# Interface edits to a minibinder against a HAD family hydrolase

The starting design was a 91-residue helical minibinder, modelled against a HAD family hydrolase, or possibly one domain of it, from unclassified Chloroflexota.

Target sequence: MRIGIDLDDVMAICAVPYLRKFAEEFGVVLPDEQEIGWHLLSRMQKDTPYDKLVPGLERVTPEQRDRFRMKLYDGKFFGELEVYEDCPAVLEQLVAAGHELYFITARAERRRMITETWLREKGLFDYAKAVHLKPLGEFRPDQPRGRYDPQGSAAYKTRLAAELRLDAFCEDDDLISRRLAEAGVRVFLFDHPWNREVEHPLVTRVSGWSEVPDLLAAA

Starting design: MPRRSRREEYEEWLELKERLAETTDRANRYYQALTSSPNPSREEIRLYERVKRLYLRVVDSEDTEKLQELLDLMEEFVELFERNERRRRRR

Folding the sequences together gives this model.
């Protein structure tokens, strides 16, 4: 099978370290991580109910948040992430079974050098036929490069899945998973607090990598 | 020269990051094309490796002089690739 695989919170443990860095940077106390995702932080600029759950967050301006995100994501952060425990062994197993793997991330293309260095250091780079980052042309023209753009990311990954004729996609994102499934792509959805409302006949929720090989064999 | 406000410094930094984003996107696409070639230019590969080493050291910097240095080196690679690509396509 041809399988698309997201990086952040599918292969790389990303959201929790991000939240900790955010809390450290701005001196805020985050609620229980089970009820928070990066979606909460991005929506706080729009007077959401969560503004009242994170004391001090109202002092963080959109400019400060954008600057923080750019510095963090362009810097050592993506090079410091841990890999989910079973990920390397399962990727090796999928390749040995004849599956073709494609790493497909919404990280901006300018972050390719950091991303590929990390993949090589973790011994993951050679499992994939290609590593696809989000090119400049897939971002909204009225926004600084690297800003949060979930609709653009969903459109990009859905188009790429069609171009590569992917049979399945391993994802964690709520919107991207729904768009892929609506486009007829099978989704293995890695369970996280921010995606627990996703339900679709083509979406199979998994708790981790160890479940994926058997689910692929049952197709 | 009058001191610039925090907002003016942020806007200058942001503009430079946007220029870097565009140039880096092109450089990475060119490198992928280069490494897919059956006989890639050693000069282009070596220049990209210099770009990568500098990128990994300075891209998260707020020092606009360092970011400008990175941008200049990256543009050098882009220009080299584009010149060589034109020669390769003339037959």
């Amino acid at each position: 099978m041809r399988i698309g695989i997201d990086l952040d919170d599918v292969m790389a443990i990303c959201a929790v370290p991000y939240l900790r860095k955010f809390a450290e940077e701005f001196g805020v106390v985050l609620p229980d991580e089970q009820e928070i995702g990066w979606h909460l932080l991005s929506r706080m600029q729009k007077d959401t109910p969560y503004d009242k759950l994170v004391p001090g967050l109202e002092r963080v301006t959109p400019e400060q948040r954008d600057r923080f995100r750019m510095k963090l994501y362009d810097g050592k952060f993506f090079g410091e992430l841990e890999v989910y425990e079973d990920c390397p062994a399962v990727l090796e197993q999928l390749v040995a079974a004849g599956h073709e793997l494609y790493f497909i991330t919404a990280r901006a293309e300018r972050r390719r050098m950091i991303t590929e260095t990390w993949l090589r250091e973790k011994g993951l780079f050679d499992y994939a036929k290609a590593v696809h980052l989000k090119p400049l042309g897939e971002f909204r023209p009225d926004q600084p490069r690297g800003r949060y753009d979930p609709q653009g990311s969903a459109a990009y990954k859905t188009r790429l899945a069609a171009e590569l004729r992917l049979d399945a996609f391993c994802e964690d994102d709520d919107l991207i998973s729904r768009r892929l499934a609506e486009a007829g792509v099978r989704v293995f959805l890695f369970d996280h607090p921010w995606n627990r409302e996703v339900e679709h006949p083509l979406v199979t929720r998994v708790s981790g990598w160890s479940e994926v090989p058997d689910l692929l064999a049952a197709a | 020269m009058p001191r610039r406000s925090r907002r003016e410094e942020y806007e200058e930094w942001l503009e430079l990051k946007e220029r870097l984003a565009e140039t880096t996107d092109r450089a990475n696409r060119y490198y992928q094309a280069l490494t897919s070639s059956p006989n890639p230019s050693r000069e282009e590969i070596r220049l990209y490796e210099r770009v990568k080493r500098l990128y990994l050291r300075v891209v998260d910097s707020e020092d606009t002089e360092k970011l400008q240095e990175l941008l200049d080196l990256m543009e050098e690679f882009v220009e080299l690739f584009e010149r060589n690509e034109r020669r390769r396509r003339r037959r």

The binder's first helix ran from target E63, R67, M70 and D74 to the loop residues E109, R110 and L136. Its second helix lay against target M113 and I114, and the following loop reached target K71, D74 and G75. All structures, and every judgement of whether binding rose, fell or held, came from computation rather than measurement. Edited positions always belong to the binder, and the starting design was the first running best.

## Design 1

Provided D to K at position 25 and Y to Q at position 55 were present, the binder's hold was predicted to loosen greatly. No reliable pose emerged. Binder D25 and Y55 had hydrogen-bonded to the backbone of target L136 and R110, respectively. Charge reversal and loss of the aromatic ring may each have disturbed an anchor.

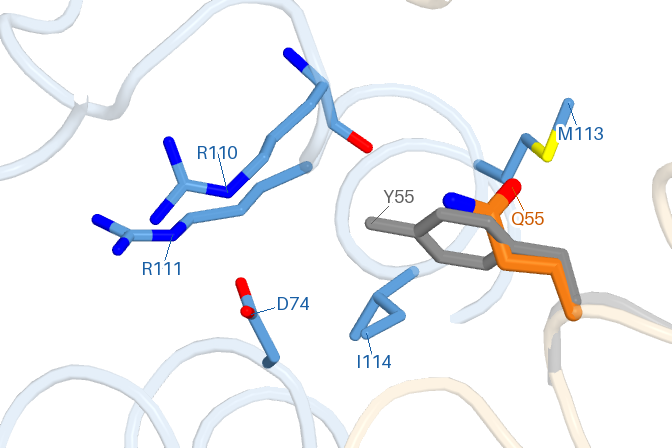
Y to Q at position 55, overlaid on the earlier pose near target R110, M113 and I114, with the old side chain gray, the new orange and target residues blue. Only one of the repeated predictions is pictured each time, with dashes for its possible hydrogen bonds; the discussion ignores those that don't recur across predictions.

## Design 2

With Y to N at position 48 and Y to L at position 55, the modelled association deteriorated sharply. Both tyrosines had rested against target M113, and the variant could not be placed with confidence. Smaller side chains probably covered this hydrophobic patch poorly, and leucine lacks tyrosine's hydrogen-bonding hydroxyl.

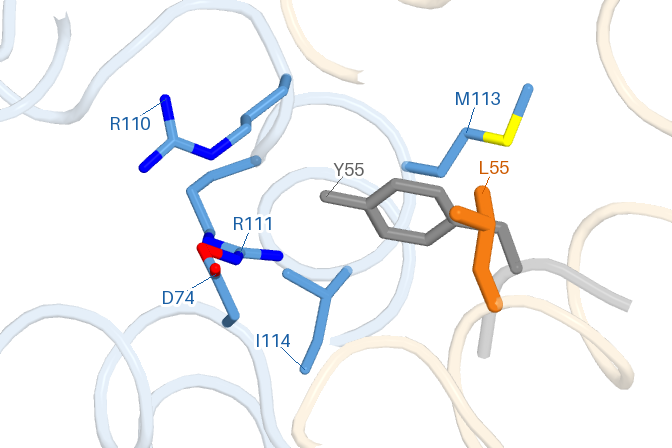
Y to L at position 55, near target R110, M113 and I114.

## Design 3

The verdict on Y to W at position 10 and D to A at position 60 was improved predicted binding. Binder W10 kept the contact with target R67 but left E63, while binder A60 touched target D74 instead of G75. Binder N28 gained a hydrogen bond to target E109. A broader ring may suit arginine, and alanine removed a negative charge near target D74, though neither edit was tested alone. Both entered the running best.

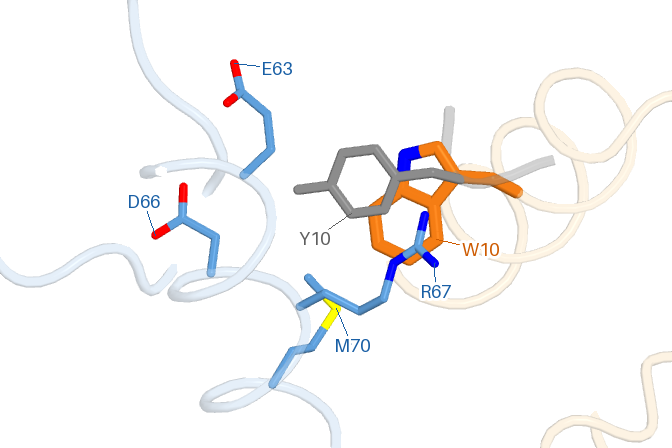
Y to W at position 10, near target E63, R67 and M70.

## Design 4

For L to I at position 14 and N to Y at position 28, predicted affinity was far lower than for the running best. No dependable pose remained. Binder L14 had touched target M70, and binder N28 had hydrogen-bonded twice to target E109, an arrangement a bulky tyrosine would be unlikely to reproduce.

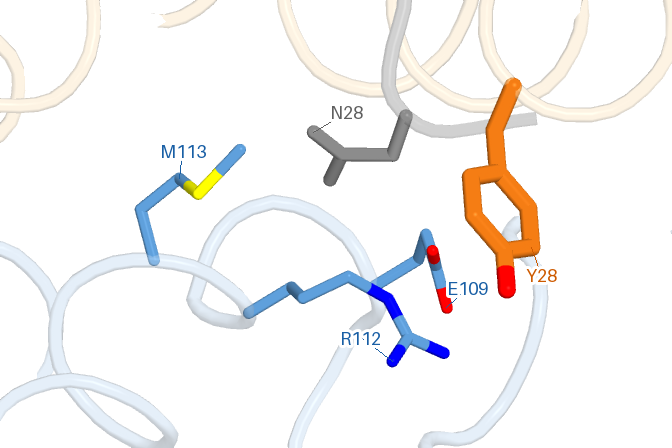
N to Y at position 28, near target E109 and R112.

## Design 5

Swapped into the running best, T to E at position 24 and L to W at position 56 severely impaired predicted binding. Binder T24 had met target R110, and binder L56 had met target M113 and I114. The larger replacements may have crowded these sites, but the pose was too uncertain to tell.

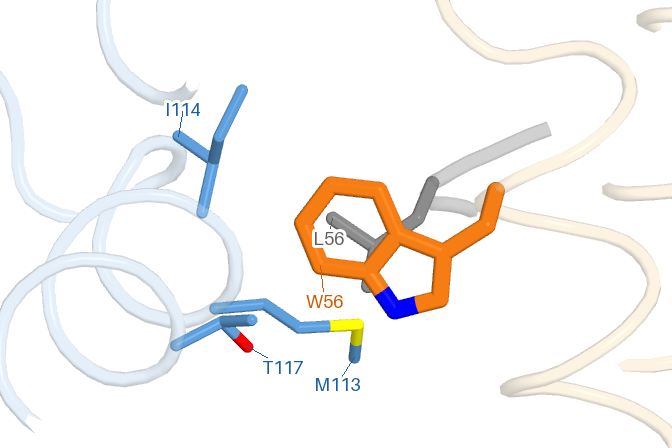
L to W at position 56, near target M113, I114 and T117.

## Design 6

Carrying K to Y at position 17 and Y to L at position 55, the binder was expected to be much weaker than the running best. Its placement was unresolved. The edits removed both the lysine paired with target D74 and the hydroxyl available to target R110, and either loss could have mattered.

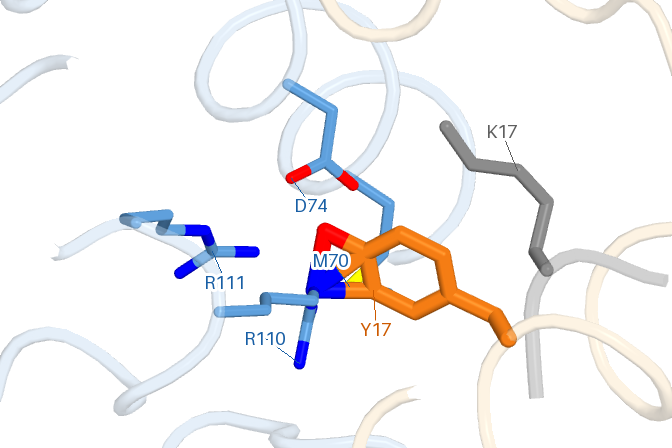
K to Y at position 17, near target M70 and D74.

## Design 7

Provided A to M at position 21 and D to N at position 25 were present, the predicted hold slackened greatly. There was no credible pose to inspect. Methionine added bulk where alanine had touched target R110, while asparagine kept aspartate's shape beside target L136 but lost its charge.

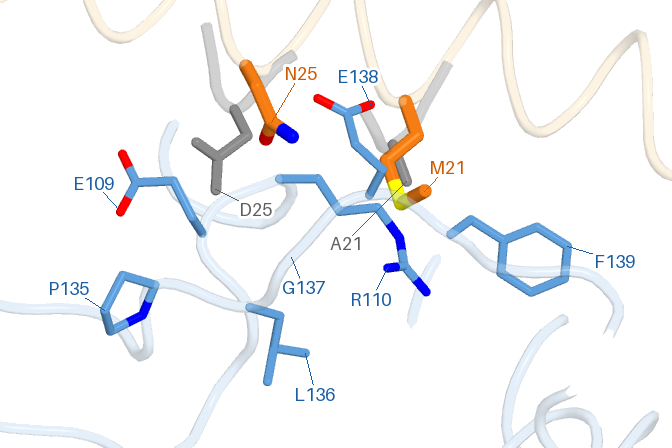
D to N at position 25 and A to M at position 21, near target E109, R110 and L136.

## Design 8

With T to I at position 24 and A to E at position 60, the computed association worsened markedly. Binder I24 still touched target R110, and binder E60 hydrogen-bonded to the backbone of target K76. However, binder Y55 lost target I114 and binder L56 lost target M113, suggesting that the new bond did not repay poorer hydrophobic packing.

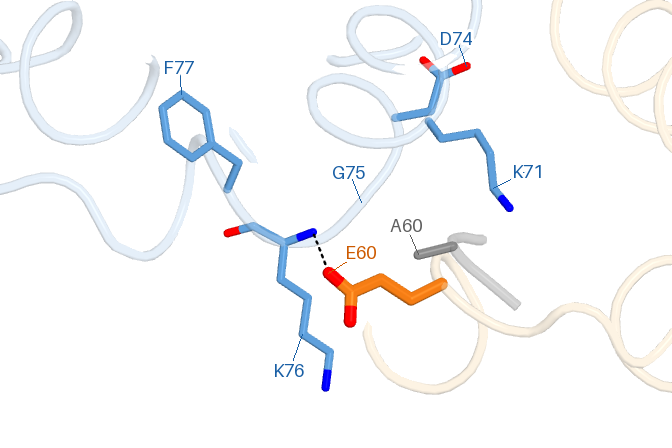
A to E at position 60, near target D74, G75 and K76.

## Design 9

The verdict on K to Q at position 17 and Q to E at position 32 was greatly reduced predicted binding. Binder Q17 touched target D74 but, being neutral, could not preserve the salt bridge. Binder E32 made no lasting contact, despite the nearby positive charge of target R112, which glutamine had grazed.

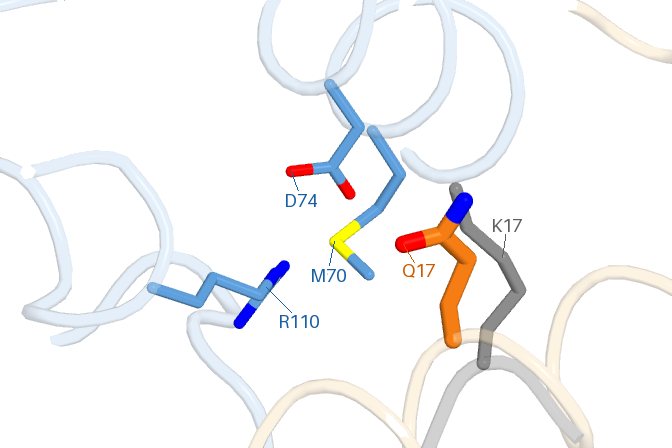
K to Q at position 17, near target M70 and D74.

## Design 10

For L to K at position 14 and A to G at position 21, predicted affinity was higher than for the running best. Binder K14 retained the contact with target M70 and added a salt bridge to target D66, plausibly because lysine combines a hydrocarbon stem with a charged tip. Binder G21 only brushed target R110. Elsewhere, binder R7 paired with target E63, and binder K17 exchanged its salt bridge with target D74 for a backbone hydrogen bond. The two edits shared the credit and were carried forward.

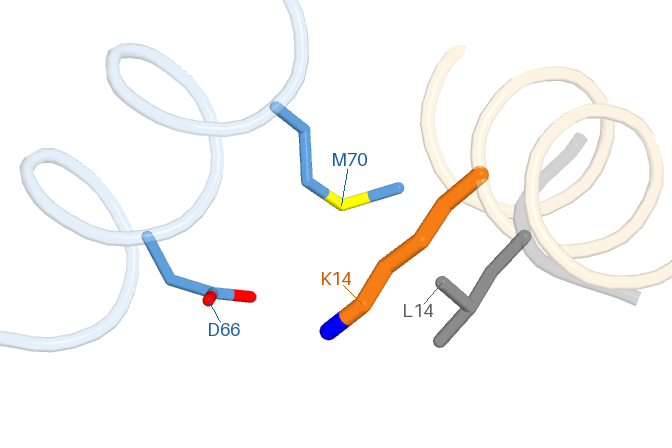
L to K at position 14, near target D66 and M70.

## Design 11

Introduced into the running best, K to V at position 52 and V to I at position 59 strongly impaired modelled binding. The new residues still touched target M113 and G75, respectively, but binder Y55 lost target I114 and binder Q32 lost packing against target R112. Altered shapes may have unsettled the neighbouring contacts.

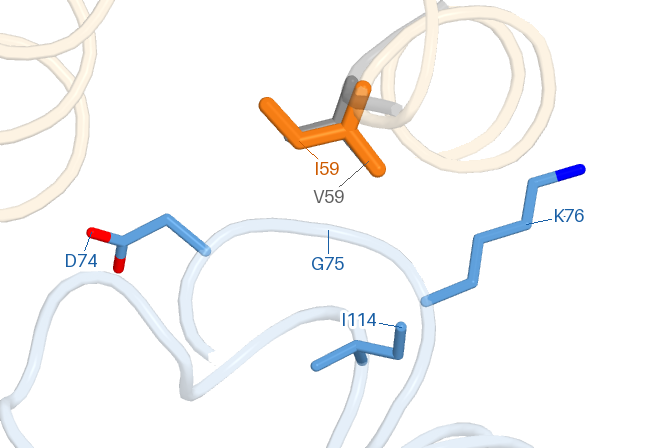
V to I at position 59, near target D74, G75 and I114.

## Design 12

Carrying D to N at position 25 and V to I at position 59, the binder was predicted to be far weaker. As with every replacement of binder D25, no trustworthy pose emerged. This suggested a need for aspartate beside the backbone of target L136, although a second edit was always present.

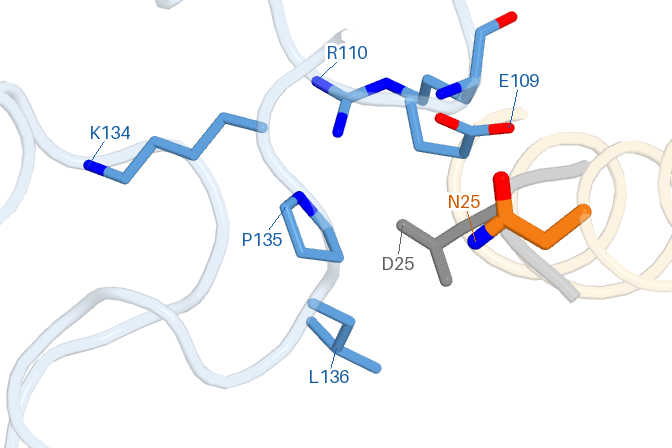
D to N at position 25, near target E109, K134 and L136.

## Design 13

Provided R to D at position 7 and E to Q at position 18 were present, the predicted hold stayed about the same. The binder lost its salt bridge to target E63, while binder Q18 touched target R145 where glutamate had grazed target M70. That bridge was apparently dispensable, or its loss was offset. Neither edit was kept.

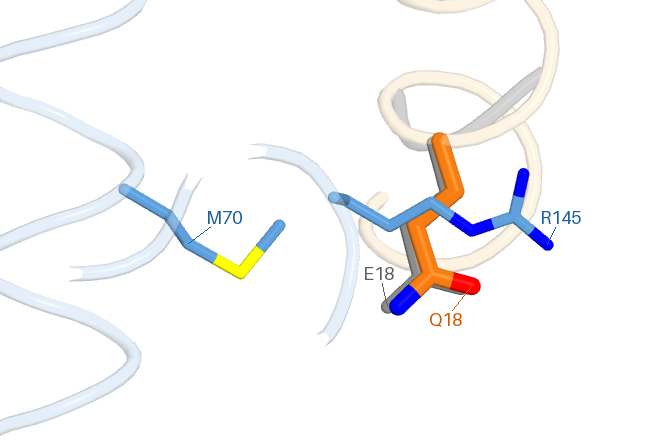
E to Q at position 18, near target M70 and R145.

## Design 14

With K to M at position 17 and R to E at position 50, the modelled association deteriorated steeply. Binder M17 lay against target D74 without lysine's backbone hydrogen bond, and binder K14 lost target M70. Position 50 made no persistent contact in either form, so the missing amine seemed the likelier cause.

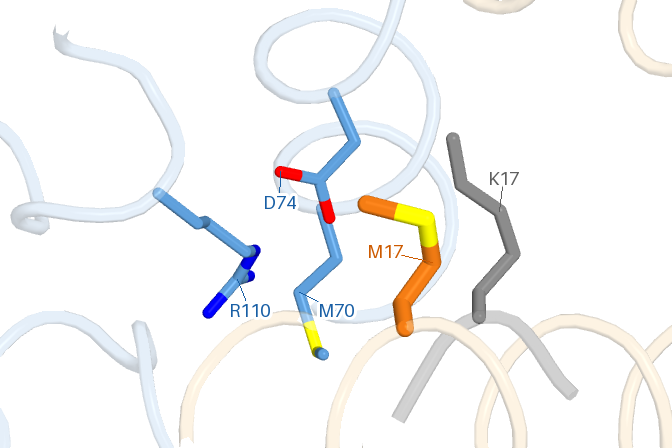
K to M at position 17, near target M70 and D74.

## Design 15

The verdict on V to I at position 59 and E to D at position 65 was reduced predicted binding. Binder I59 touched target D74 where valine had touched G75, while position 65 had no stable contact before or after. The extra carbon at position 59 may have fitted poorly, but the contacts gave no clear explanation.

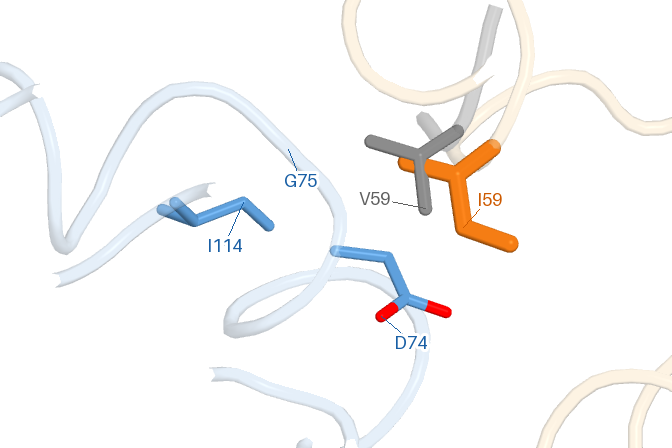
V to I at position 59, near target D74 and G75.

## Design 16

For E to Q at position 18 and K to M at position 52, predicted affinity was much lower than for the running best. Binder M52 still met target M113, binder Q18 made no regular contact, and binder K14 lost target M70. Because Q18 had been tolerated in design 13, suspicion fell on position 52, though its contacts did not reveal why.

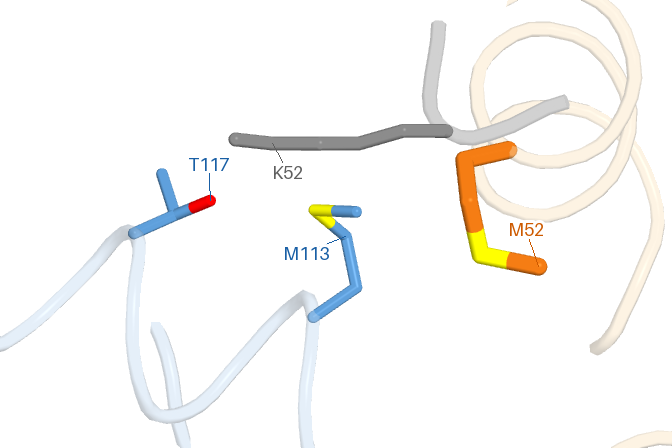
K to M at position 52, near target M113 and T117.

## Design 17

Swapped into the running best, K to M at position 17 and V to I at position 59 greatly weakened computed binding. Methionine again lost the hydrogen bond to target D74, isoleucine stayed against target G75, and binder R7 lost its pairing with target E63. Both edits had appeared in other unfavorable designs, so their effects could not be separated.

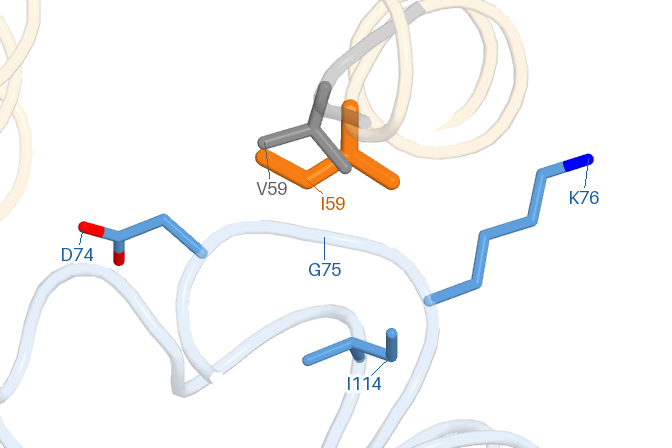
V to I at position 59, near target D74, G75 and K76.

## Design 18

Carrying E to L at position 18 and L to W at position 56, the binder was expected to be much weaker than the running best. No convincing pose was found. Binder E18 had scarcely reached target M70, whereas binder L56 had sat against target I114. As in design 5, tryptophan may have been too large there.

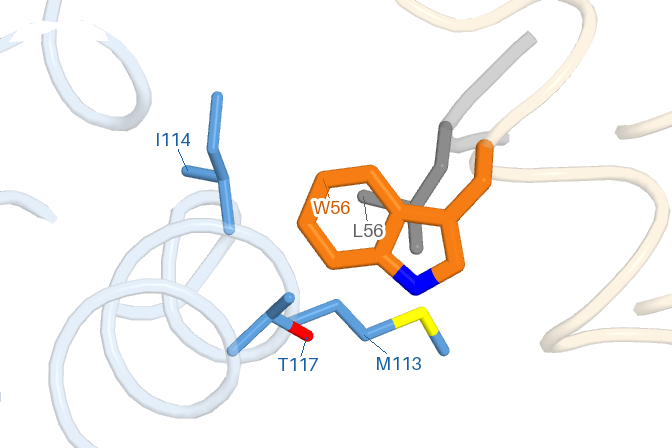
L to W at position 56, near target M113 and I114.

## What the target wants from a binder

Design 10 was the overall best, with a confidently modelled interface and far better predicted binding than the start. It carried Y to W at position 10, L to K at position 14, A to G at position 21 and D to A at position 60.

Final design: MPRRSRREEWEEWKELKERLGETTDRANRYYQALTSSPNPSREEIRLYERVKRLYLRVVASEDTEKLQELLDLMEEFVELFERNERRRRRR

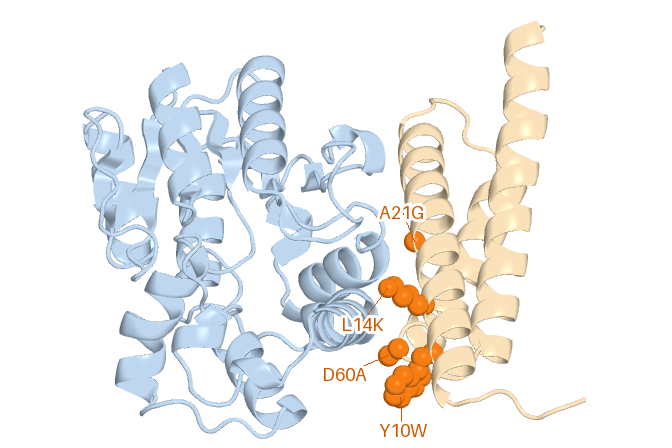
The final complex, with the target pale blue, the binder pale orange and the side chains that differ from the start as orange spheres.

Because edits came in pairs, preferences at single positions remained inferences. Along the binder's first helix, the predictions favored tryptophan at position 10 against target R67, and lysines at 14 and 17 facing target D66 and D74. They favored small residues at 21 and 24 beside target R110, with aspartate at 25 and asparagine at 28 bonding to the backbone of target L136 and E109.

Over target M113 and I114, the predictions favored retaining binder Y48, K52, Y55 and L56, with Y55 also bonding to the backbone of target R110. In the following loop, they favored compact valine at 59 and alanine at 60.

They disfavored replacing binder K17, D25 or Y55, adding bulk at 21, 24, 28, 56 or 59, and placing an acid at 60. Positions 7 and 18 appeared more forgiving.